A nanobody against a bacterial LysR family transcriptional regulator

The nanobody covers a surface of this LysR family transcriptional regulator made of short helical stretches and an adjoining strand-and-loop segment, rich in arginine, serine and threonine. None of these binders has been made or assayed, so every structure and every effect on binding is a computed prediction.

Target sequence: MDNGDGHWENGVADLTDLNAFLQVARSQGFRQAARESGISSSALSDAVKRLEDQLGVRLFNRTTRSVLMTDAGRLLLERTAPAFAEVASALNEVKSSRGRTSG

Starting nanobody sequence: QVQLQESGGGLVQAGGSLRLSCATSTHIFSFDYMAWFRQAPGKEREFVAVLATWEGSTDYANSVKNRFTISRDNAKNTVYLQMNSLKPEDTAVYYCAAVSGADKPYDPEEYDNWGQGTQVTVSS

Predicted starting complex, target first:
Amino acid sequence: MDNGDGHWENGVADLTDLNAFLQVARSQGFRQAARESGISSSALSDAVKRLEDQLGVRLFNRTTRSVLMTDAGRLLLERTAPAFAEVASALNEVKSSRGRTSG
Amino acid sequence: QVQLQESGGGLVQAGGSLRLSCATSTHIFSFDYMAWFRQAPGKEREFVAVLATWEGSTDYANSVKNRFTISRDNAKNTVYLQMNSLKPEDTAVYYCAAVSGADKPYDPEEYDNWGQGTQVTVSS
């Protein structure tokens, strides 16, 4: 396995930071994402900035007029949201099995 | 706790200039936006100028465009409002504000860090 140069630690963004990006993207804004998630808008903004730094691209264009998703942000959303949905579904299935008779 | 402290207000004759300062207790890049708002007696707080801290762009209310300039000194954690060609209509309490994770940076409801304000009075 050739992990000397671009292995998981170096090439993989923090999943917490990716989740913050997805929450902001789905809620169409930092303030709404904060209300829905219970994570402060400051923490969401910091997480998205860390993700942007790791990827070397902007995911949102935070101008004085608006906060709009970039083409890179749209690509990331399109490619990762289904995967996160599958992970969330799997976690919920495990969590729901706690109170059910094994079938 | 973030603290914002305005200074530089005062009395000036119409046509004159003032520079307001807003010192922050934290690094300017801790915020996505820093802005100036003002409130005249009996009126609602209104947008004056905004700086997008990471992108570096600025925008202004139409009433102050070409007369006011927002700027910053990152080493001093300070944002400025240079006010030129002042008019009696510019008389107000001026507030510095800051926020992270805002979506509508013109909207005072989006800001959760505010200074106590500094009075600017422009006499005719």

Numbering runs sequentially along each chain and follows no antibody scheme. At the start, the binder's CDR1 lies against target Ser45, Lys49, Arg62 and Thr63, and CDR2 against Lys49, Thr63 and Thr64. CDR3 reaches target Gly29 to Arg31, Ser41, Ser42, Thr64 and Arg65. Each candidate is built on, and compared with, the best design so far, the incumbent. All changes are in the binder.

1. Asp103Glu, in CDR3, is predicted to destabilize the complex. The aspartate packs against target Gly29 and Phe30 and hydrogen-bonds to the backbone of Phe30 and Arg31, a natural place for a carboxylate. Glutamate keeps the charge and adds a methylene, but this candidate cannot be placed reliably, so the cause is unclear. The starting design remains the incumbent.

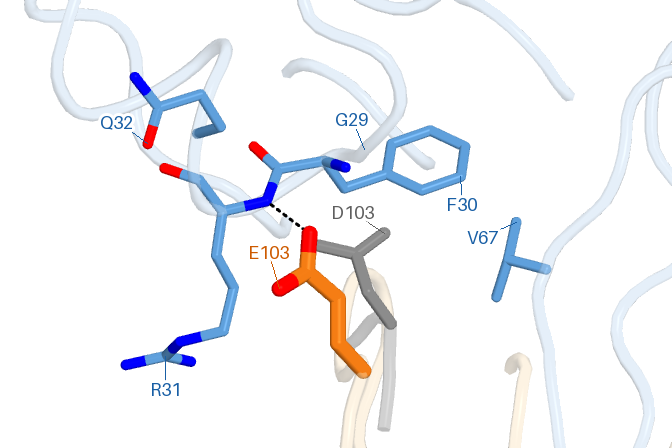
Asp103Glu beside target Gly29, Phe30, Arg31 and Val67, with the old side chain in gray, the new one in orange and target residues in blue. The close-ups each come from a single predicted structure, whose polar contacts are dashed; some don't hold up in repeat predictions, and the text doesn't count them.

2. With Asp59Trp, in CDR2, the modelled interface is essentially unchanged. The aspartate rests on target Thr64. The indole covers both Thr64 and Arg65, and binder Pro105 also gains contact with Arg65. There is apparently room for a large ring, but the added packing brings no net gain, and the change is dropped.

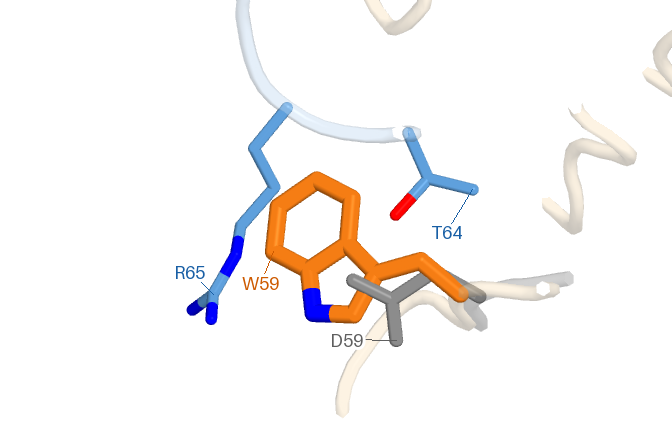
Asp59Trp with target Thr64 and Arg65.

3. Ser57Leu/Gly101Asn/Tyr106Phe is predicted to diminish binding sharply. In the incumbent, Ser57 of CDR2 grazes target Thr63 and Thr64. In CDR3, Gly101 lies lightly against target Phe30, Arg31, Ser41 and Ser45, and Tyr106 packs on Arg65. The candidate has no dependable binding mode and is set aside. A side chain at the enclosed glycine could crowd the target, though any of the three changes may contribute.

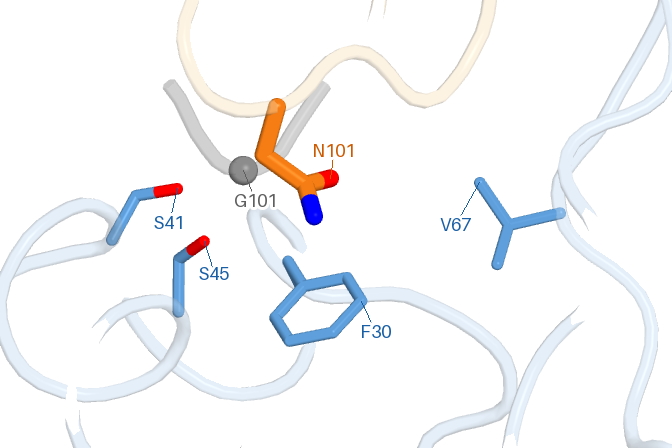
Gly101Asn among target Phe30, Ser41, Ser45 and Val67.

4. For Trp54Pro/Gly101Asn, the modelled interface deteriorates severely. Proline removes the indole that lies on target Lys49 and constrains the CDR2 backbone, and no credible pose emerges. Gly101Asn is common to this candidate and the previous one, which raises suspicion without isolating it. The incumbent stands.

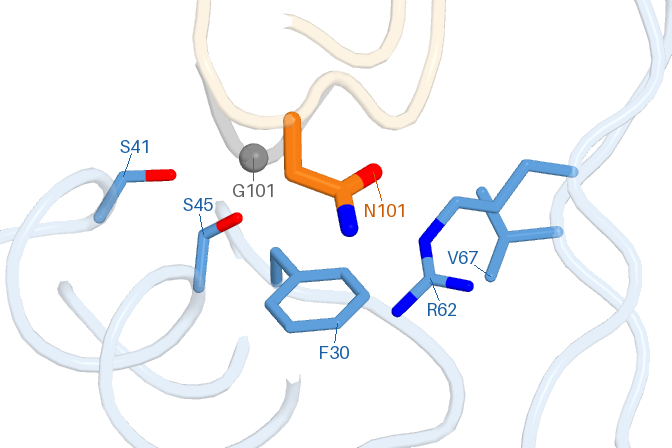
Gly101Asn with target Phe30, Ser41, Ser45, Arg62 and Val67.

5. Asp32Glu/Asp103Gln/Tyr106Phe is predicted to destabilize the complex greatly. Asp32, in CDR1, hydrogen-bonds to target Ser45, forms a salt bridge with Lys49 and packs on Arg62. The candidate lengthens that acid, removes the charge facing the target backbone at Phe30 and Arg31, and takes the hydroxyl from Tyr106. Its placement is uncertain, so these effects cannot be separated, and none of the changes is kept.

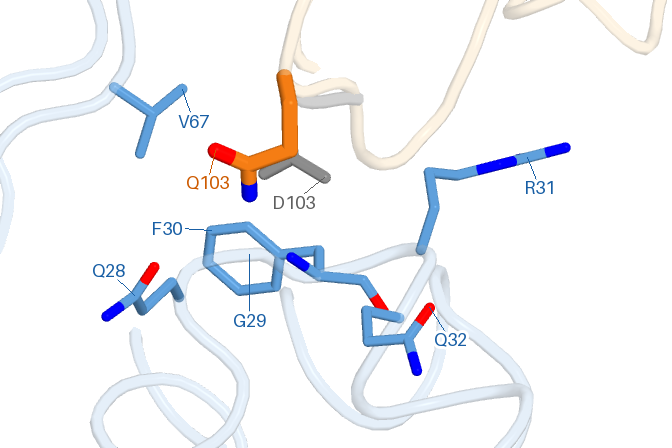
Asp103Gln, overlaid on the incumbent's pose, near target Gly29, Phe30, Arg31 and Val67.

6. Trp54Arg, in CDR2, is predicted to boost binding. Arginine keeps the packing on target Lys49 and adds salt bridges to Glu52 and Asp53, acids on the same helix that tryptophan cannot pair with. These probably outweigh the cost of bringing a positive charge near target Arg58 and Arg62. This candidate becomes the incumbent.

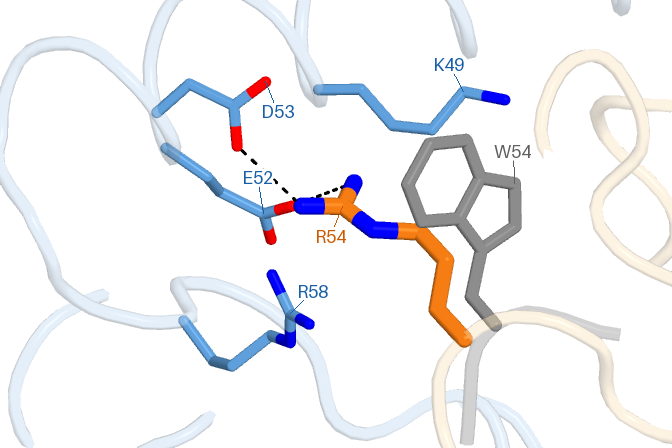
Trp54Arg with target Lys49, Glu52, Asp53 and Arg58.

7. The CDR3 pair Glu109Arg/Glu110Lys is predicted to diminish binding heavily. In the incumbent, Glu109 hydrogen-bonds through its backbone to target Arg31, while Glu110 packs against that arginine and forms a salt bridge with it. With both charges reversed, the nanobody finds no settled position. Repulsion from Arg31 is a plausible reason, and the glutamates stay.

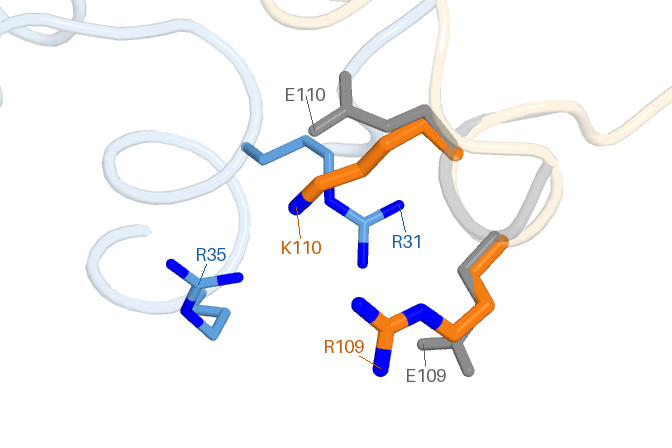
Glu109Arg/Glu110Lys, superposed on the incumbent's pose, near target Arg31 and Arg35.

8. Val50Ser/Ser57Ala, both in CDR2, leaves predicted binding about level. Ser50 gives up the valine's packing on target Thr64, and Ala57, like the serine, is only marginally in contact. Binder Tyr33 and Glu55 stop packing on target Thr63, but Glu55 gains packing and a hydrogen bond at Arg62, and the backbone of binder Phe29 bonds to target Lys49. The gains and losses seem to cancel, and the incumbent is retained.

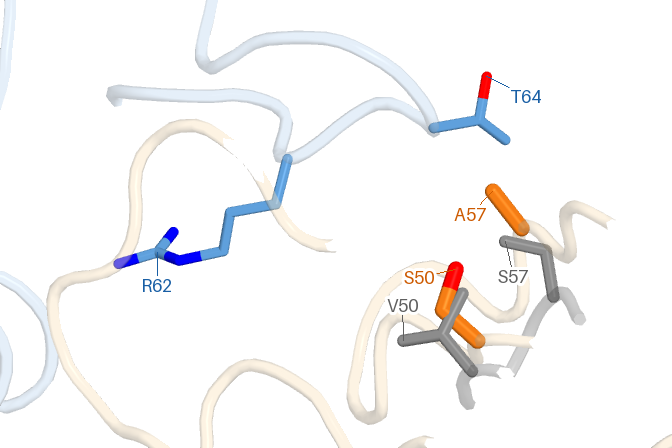
Val50Ser/Ser57Ala near target Arg62 and Thr64.

9. The modelled interface neither improves nor deteriorates appreciably with Glu109Tyr. The backbone hydrogen bond to target Arg31 goes, and the tyrosine makes no persistent contact. The acid at 109 thus looks dispensable, which suggests that candidate 7 suffered from losing Glu110, from the added positive charge, or both. The change is not adopted.

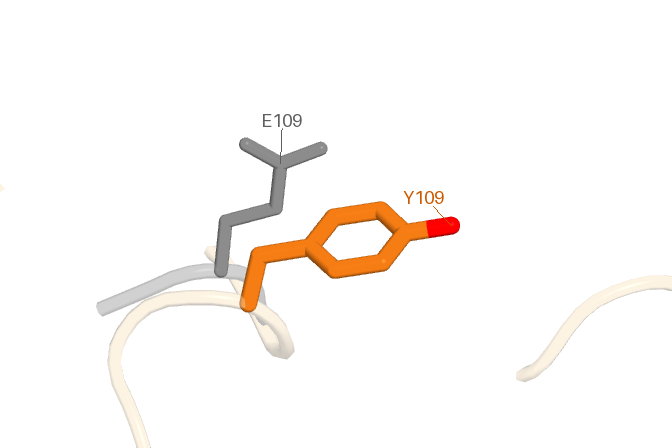
Glu109Tyr, with no target residue near enough to be drawn.

10. Phe29Val/Ala102Ser/Asp103Glu is predicted to stabilize the complex. Val29 in CDR1 and Ser102 in CDR3 only brush the target, as their predecessors did. Glu103 keeps the aspartate's packing and its hydrogen bonds to the target backbone at Phe30 and Arg31, and also reaches Val67. New hydrogen bonds join binder Ser57 to the backbone of target Thr64, and the backbones of binder Gly101 and Glu110 to Ser41 and Arg31. Binder Asp59 and Glu110 lose some packing. Asp103Glu alone was unfavorable in candidate 1, so its effect seems to depend on the surrounding sequence, and no single change can take the credit. All three pass into the new incumbent.

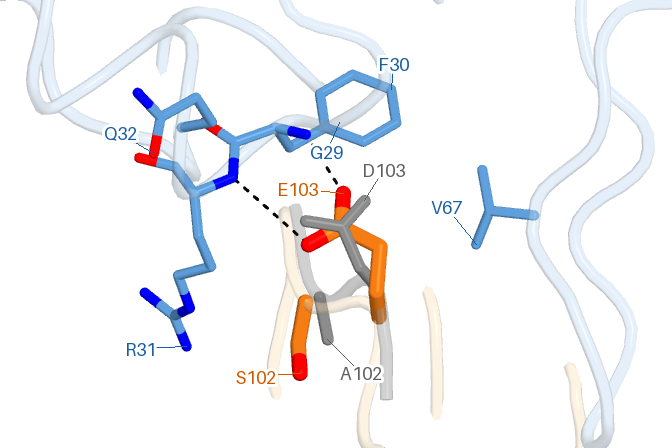
Ala102Ser and Asp103Glu beside target Gly29, Phe30, Arg31 and Val67.

11. Asp32Tyr is predicted to destabilize the complex severely. By now the aspartate forms salt bridges with both target Lys49 and Arg62, besides its hydrogen bond to Ser45. A bulky neutral ring cannot supply that charge pairing and may not fit, and the candidate has no well-defined pose. As a single change, it is direct evidence that this position matters. Asp32 stays.

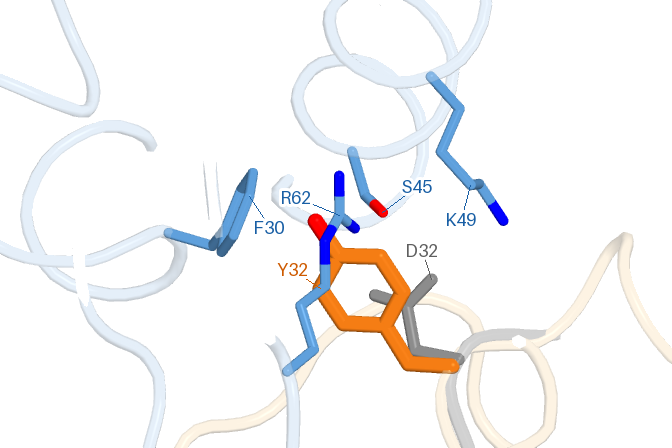
Asp32Tyr, laid onto the incumbent's pose, among target Phe30, Ser45, Lys49 and Arg62.

12. With Ser102Asn, the modelled interface deteriorates greatly. Both residues make only glancing contact with target Arg31 and Val67, so the contacts do not explain the loss. The larger side chain may disturb the CDR3 loop between Gly101 and Glu103, but that is conjecture. The serine is kept.

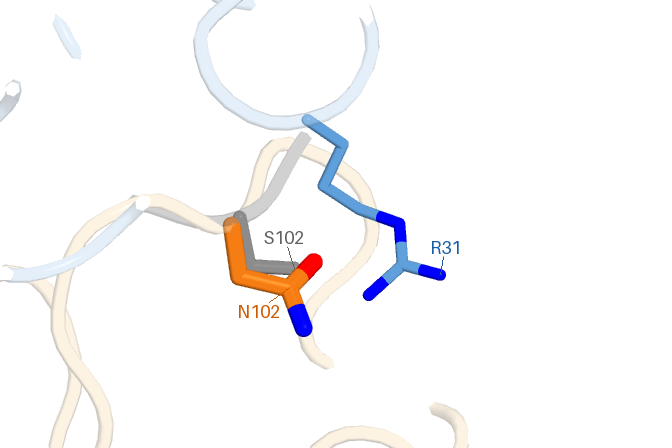
Ser102Asn near target Arg31.

13. Arg54Leu/Glu55Asp/Glu103Asp is predicted to diminish binding. Leucine still packs on target Lys49 but forfeits the salt bridges to Glu52 and Asp53. The shorter Asp55 rests on target Thr63, giving up the glutamate's contacts with Asn61 and Arg62. Asp103 holds its hydrogen bonds to the target backbone but no longer reaches Val67. The lost salt bridges fit the lesson of candidate 6, although all three changes may contribute. The incumbent is unchanged.

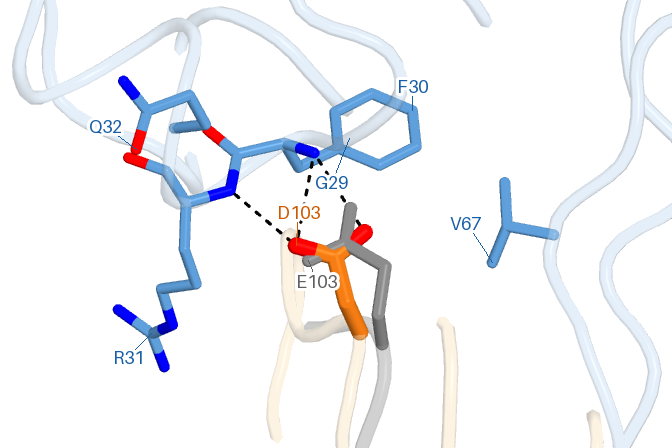
Glu103Asp with target Gly29, Phe30, Arg31 and Val67.

14. A large drop in binding is predicted for Asp32Tyr/Gly101Val/Glu103Leu. It removes the acid between target Lys49 and Arg62, and the acid that bonds to the backbone of Phe30 and Arg31. It also puts a branched side chain on the glycine whose backbone bonds to target Arg31 and Ser41. No trustworthy pose results, and the candidate is discarded. Asp32Tyr was very damaging alone, so little can be learned about the other two changes.

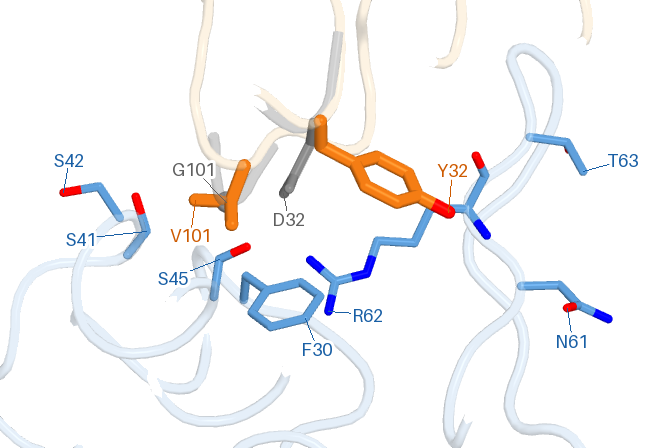
Asp32Tyr and Gly101Val, overlaid on the incumbent's pose, near target Phe30, Ser41, Ser45 and Arg62.

15. Tyr33Trp/Ser57Asn, spanning CDR1 and CDR2, is predicted to destabilize the complex substantially. Tryptophan spreads over target Arg62, Thr63 and Thr64 but lacks the tyrosine's hydrogen bond to the Thr63 backbone. Asn57 bonds to the backbone of target Arg62, whereas serine bonded to that of Thr64. Binder Val50 and Ala52 lose their packing on the two threonines. A new salt bridge from binder Glu55 to target Arg62 and a hydrogen bond from Tyr106 to Thr64 apparently fail to compensate for the altered fit around this loop. Neither change is kept.

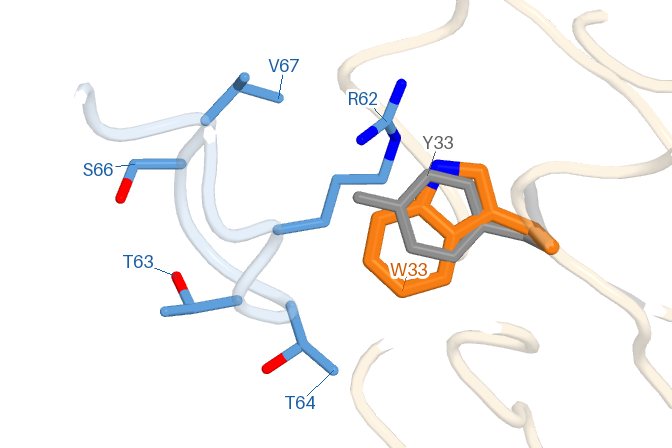
Tyr33Trp against target Arg62, Thr63, Thr64, Ser66 and Val67.

16. With Ser30Asp/Tyr106Lys, the modelled interface improves. Binder Asp30, in CDR1, keeps the serine's backbone hydrogen bond to target Lys49. Lys106 only skims target Thr64, where the tyrosine packed, and binder Arg54 loses its salt bridge to Glu52. The contacts therefore do not account for the gain. An extra negative charge near Lys49 might help, but the two changes are not tested apart. Both enter the new incumbent.

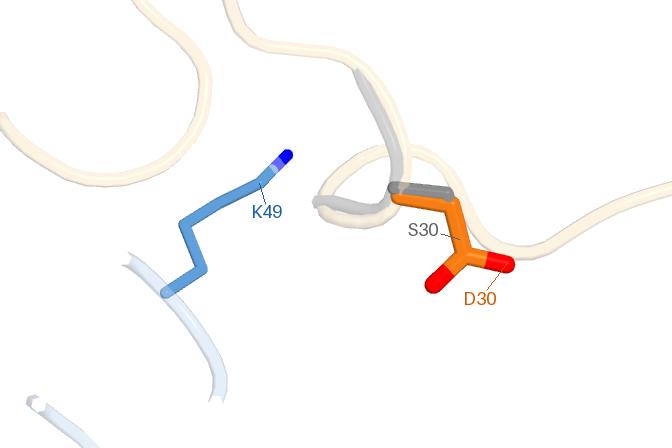
Ser30Asp beside target Lys49.

17. Asp30Tyr/Asp32Thr/Gly101Glu is predicted to diminish binding drastically. Two acids near target Lys49 disappear, including the one that also pairs with Arg62, and a long charged side chain replaces the glycine that bonds to Ser41. The nanobody cannot be positioned with any certainty. This agrees with the earlier changes at 32 and 101 without apportioning the loss, and the incumbent stands.

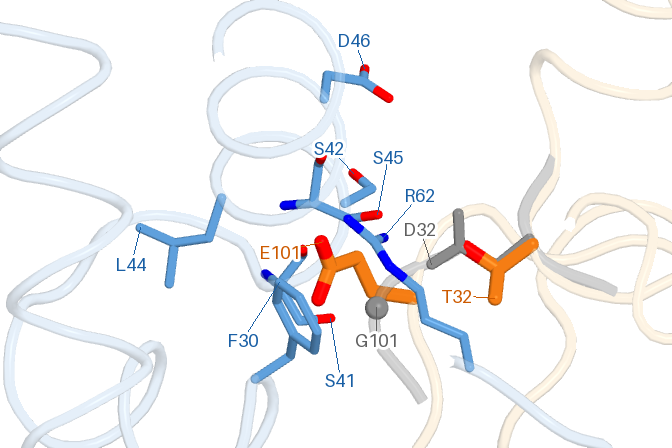
Asp32Thr and Gly101Glu, superposed on the incumbent's pose, near target Phe30, Ser41, Ser45, Asp46 and Arg62.

The best design overall is candidate 16, which carries Phe29Val/Ser30Asp/Trp54Arg/Ala102Ser/Asp103Glu/Tyr106Lys. It has a well-defined modelled interface and is predicted to bind far better than the starting nanobody.

Final nanobody sequence: QVQLQESGGGLVQAGGSLRLSCATSTHIVDFDYMAWFRQAPGKEREFVAVLATREGSTDYANSVKNRFTISRDNAKNTVYLQMNSLKPEDTAVYYCAAVSGSEKPKDPEEYDNWGQGTQVTVSS

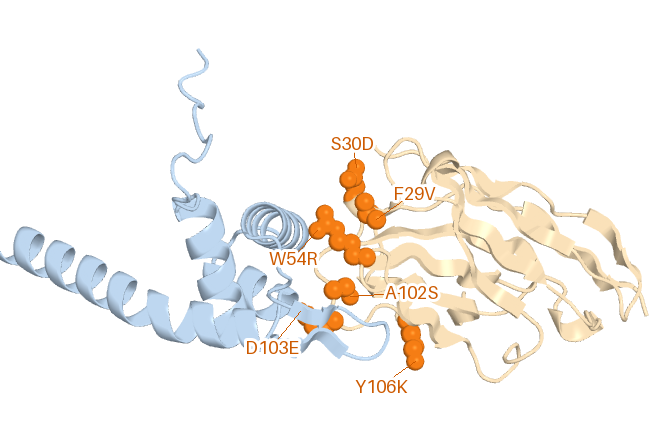
The final complex, with the target in pale blue, the binder in pale orange and the side chains that differ from the start as orange spheres.

Against this target, the predictions favor charges matched to their local partners. The binder wants aspartate at 32, held among target Ser45, Lys49 and Arg62, and arginine at 54, lying on Lys49 and reaching the acidic patch at Asp53. They also favor keeping Glu110 against target Arg31, and an acid at 103 facing the backbone of Phe30 and Arg31, with glutamate succeeding only alongside other changes.

Around these anchors, the predictions favor close fit over added bulk. Binder Tyr33 and Ser57 hydrogen-bond to the backbone of the target's Thr63–Thr64 loop, and enlarging them together is costly. In CDR3, Gly101 and a small residue at 102 are the safer choices: every candidate replacing the glycine fares much worse, though always with other changes present. Binder positions 50, 59 and 109 tolerate the substitutions tried in the level candidates, and 106 need not be aromatic. The things to avoid are a bulky neutral residue at 32, asparagine at 102, and a pair of positive charges at 109 and 110 facing target Arg31.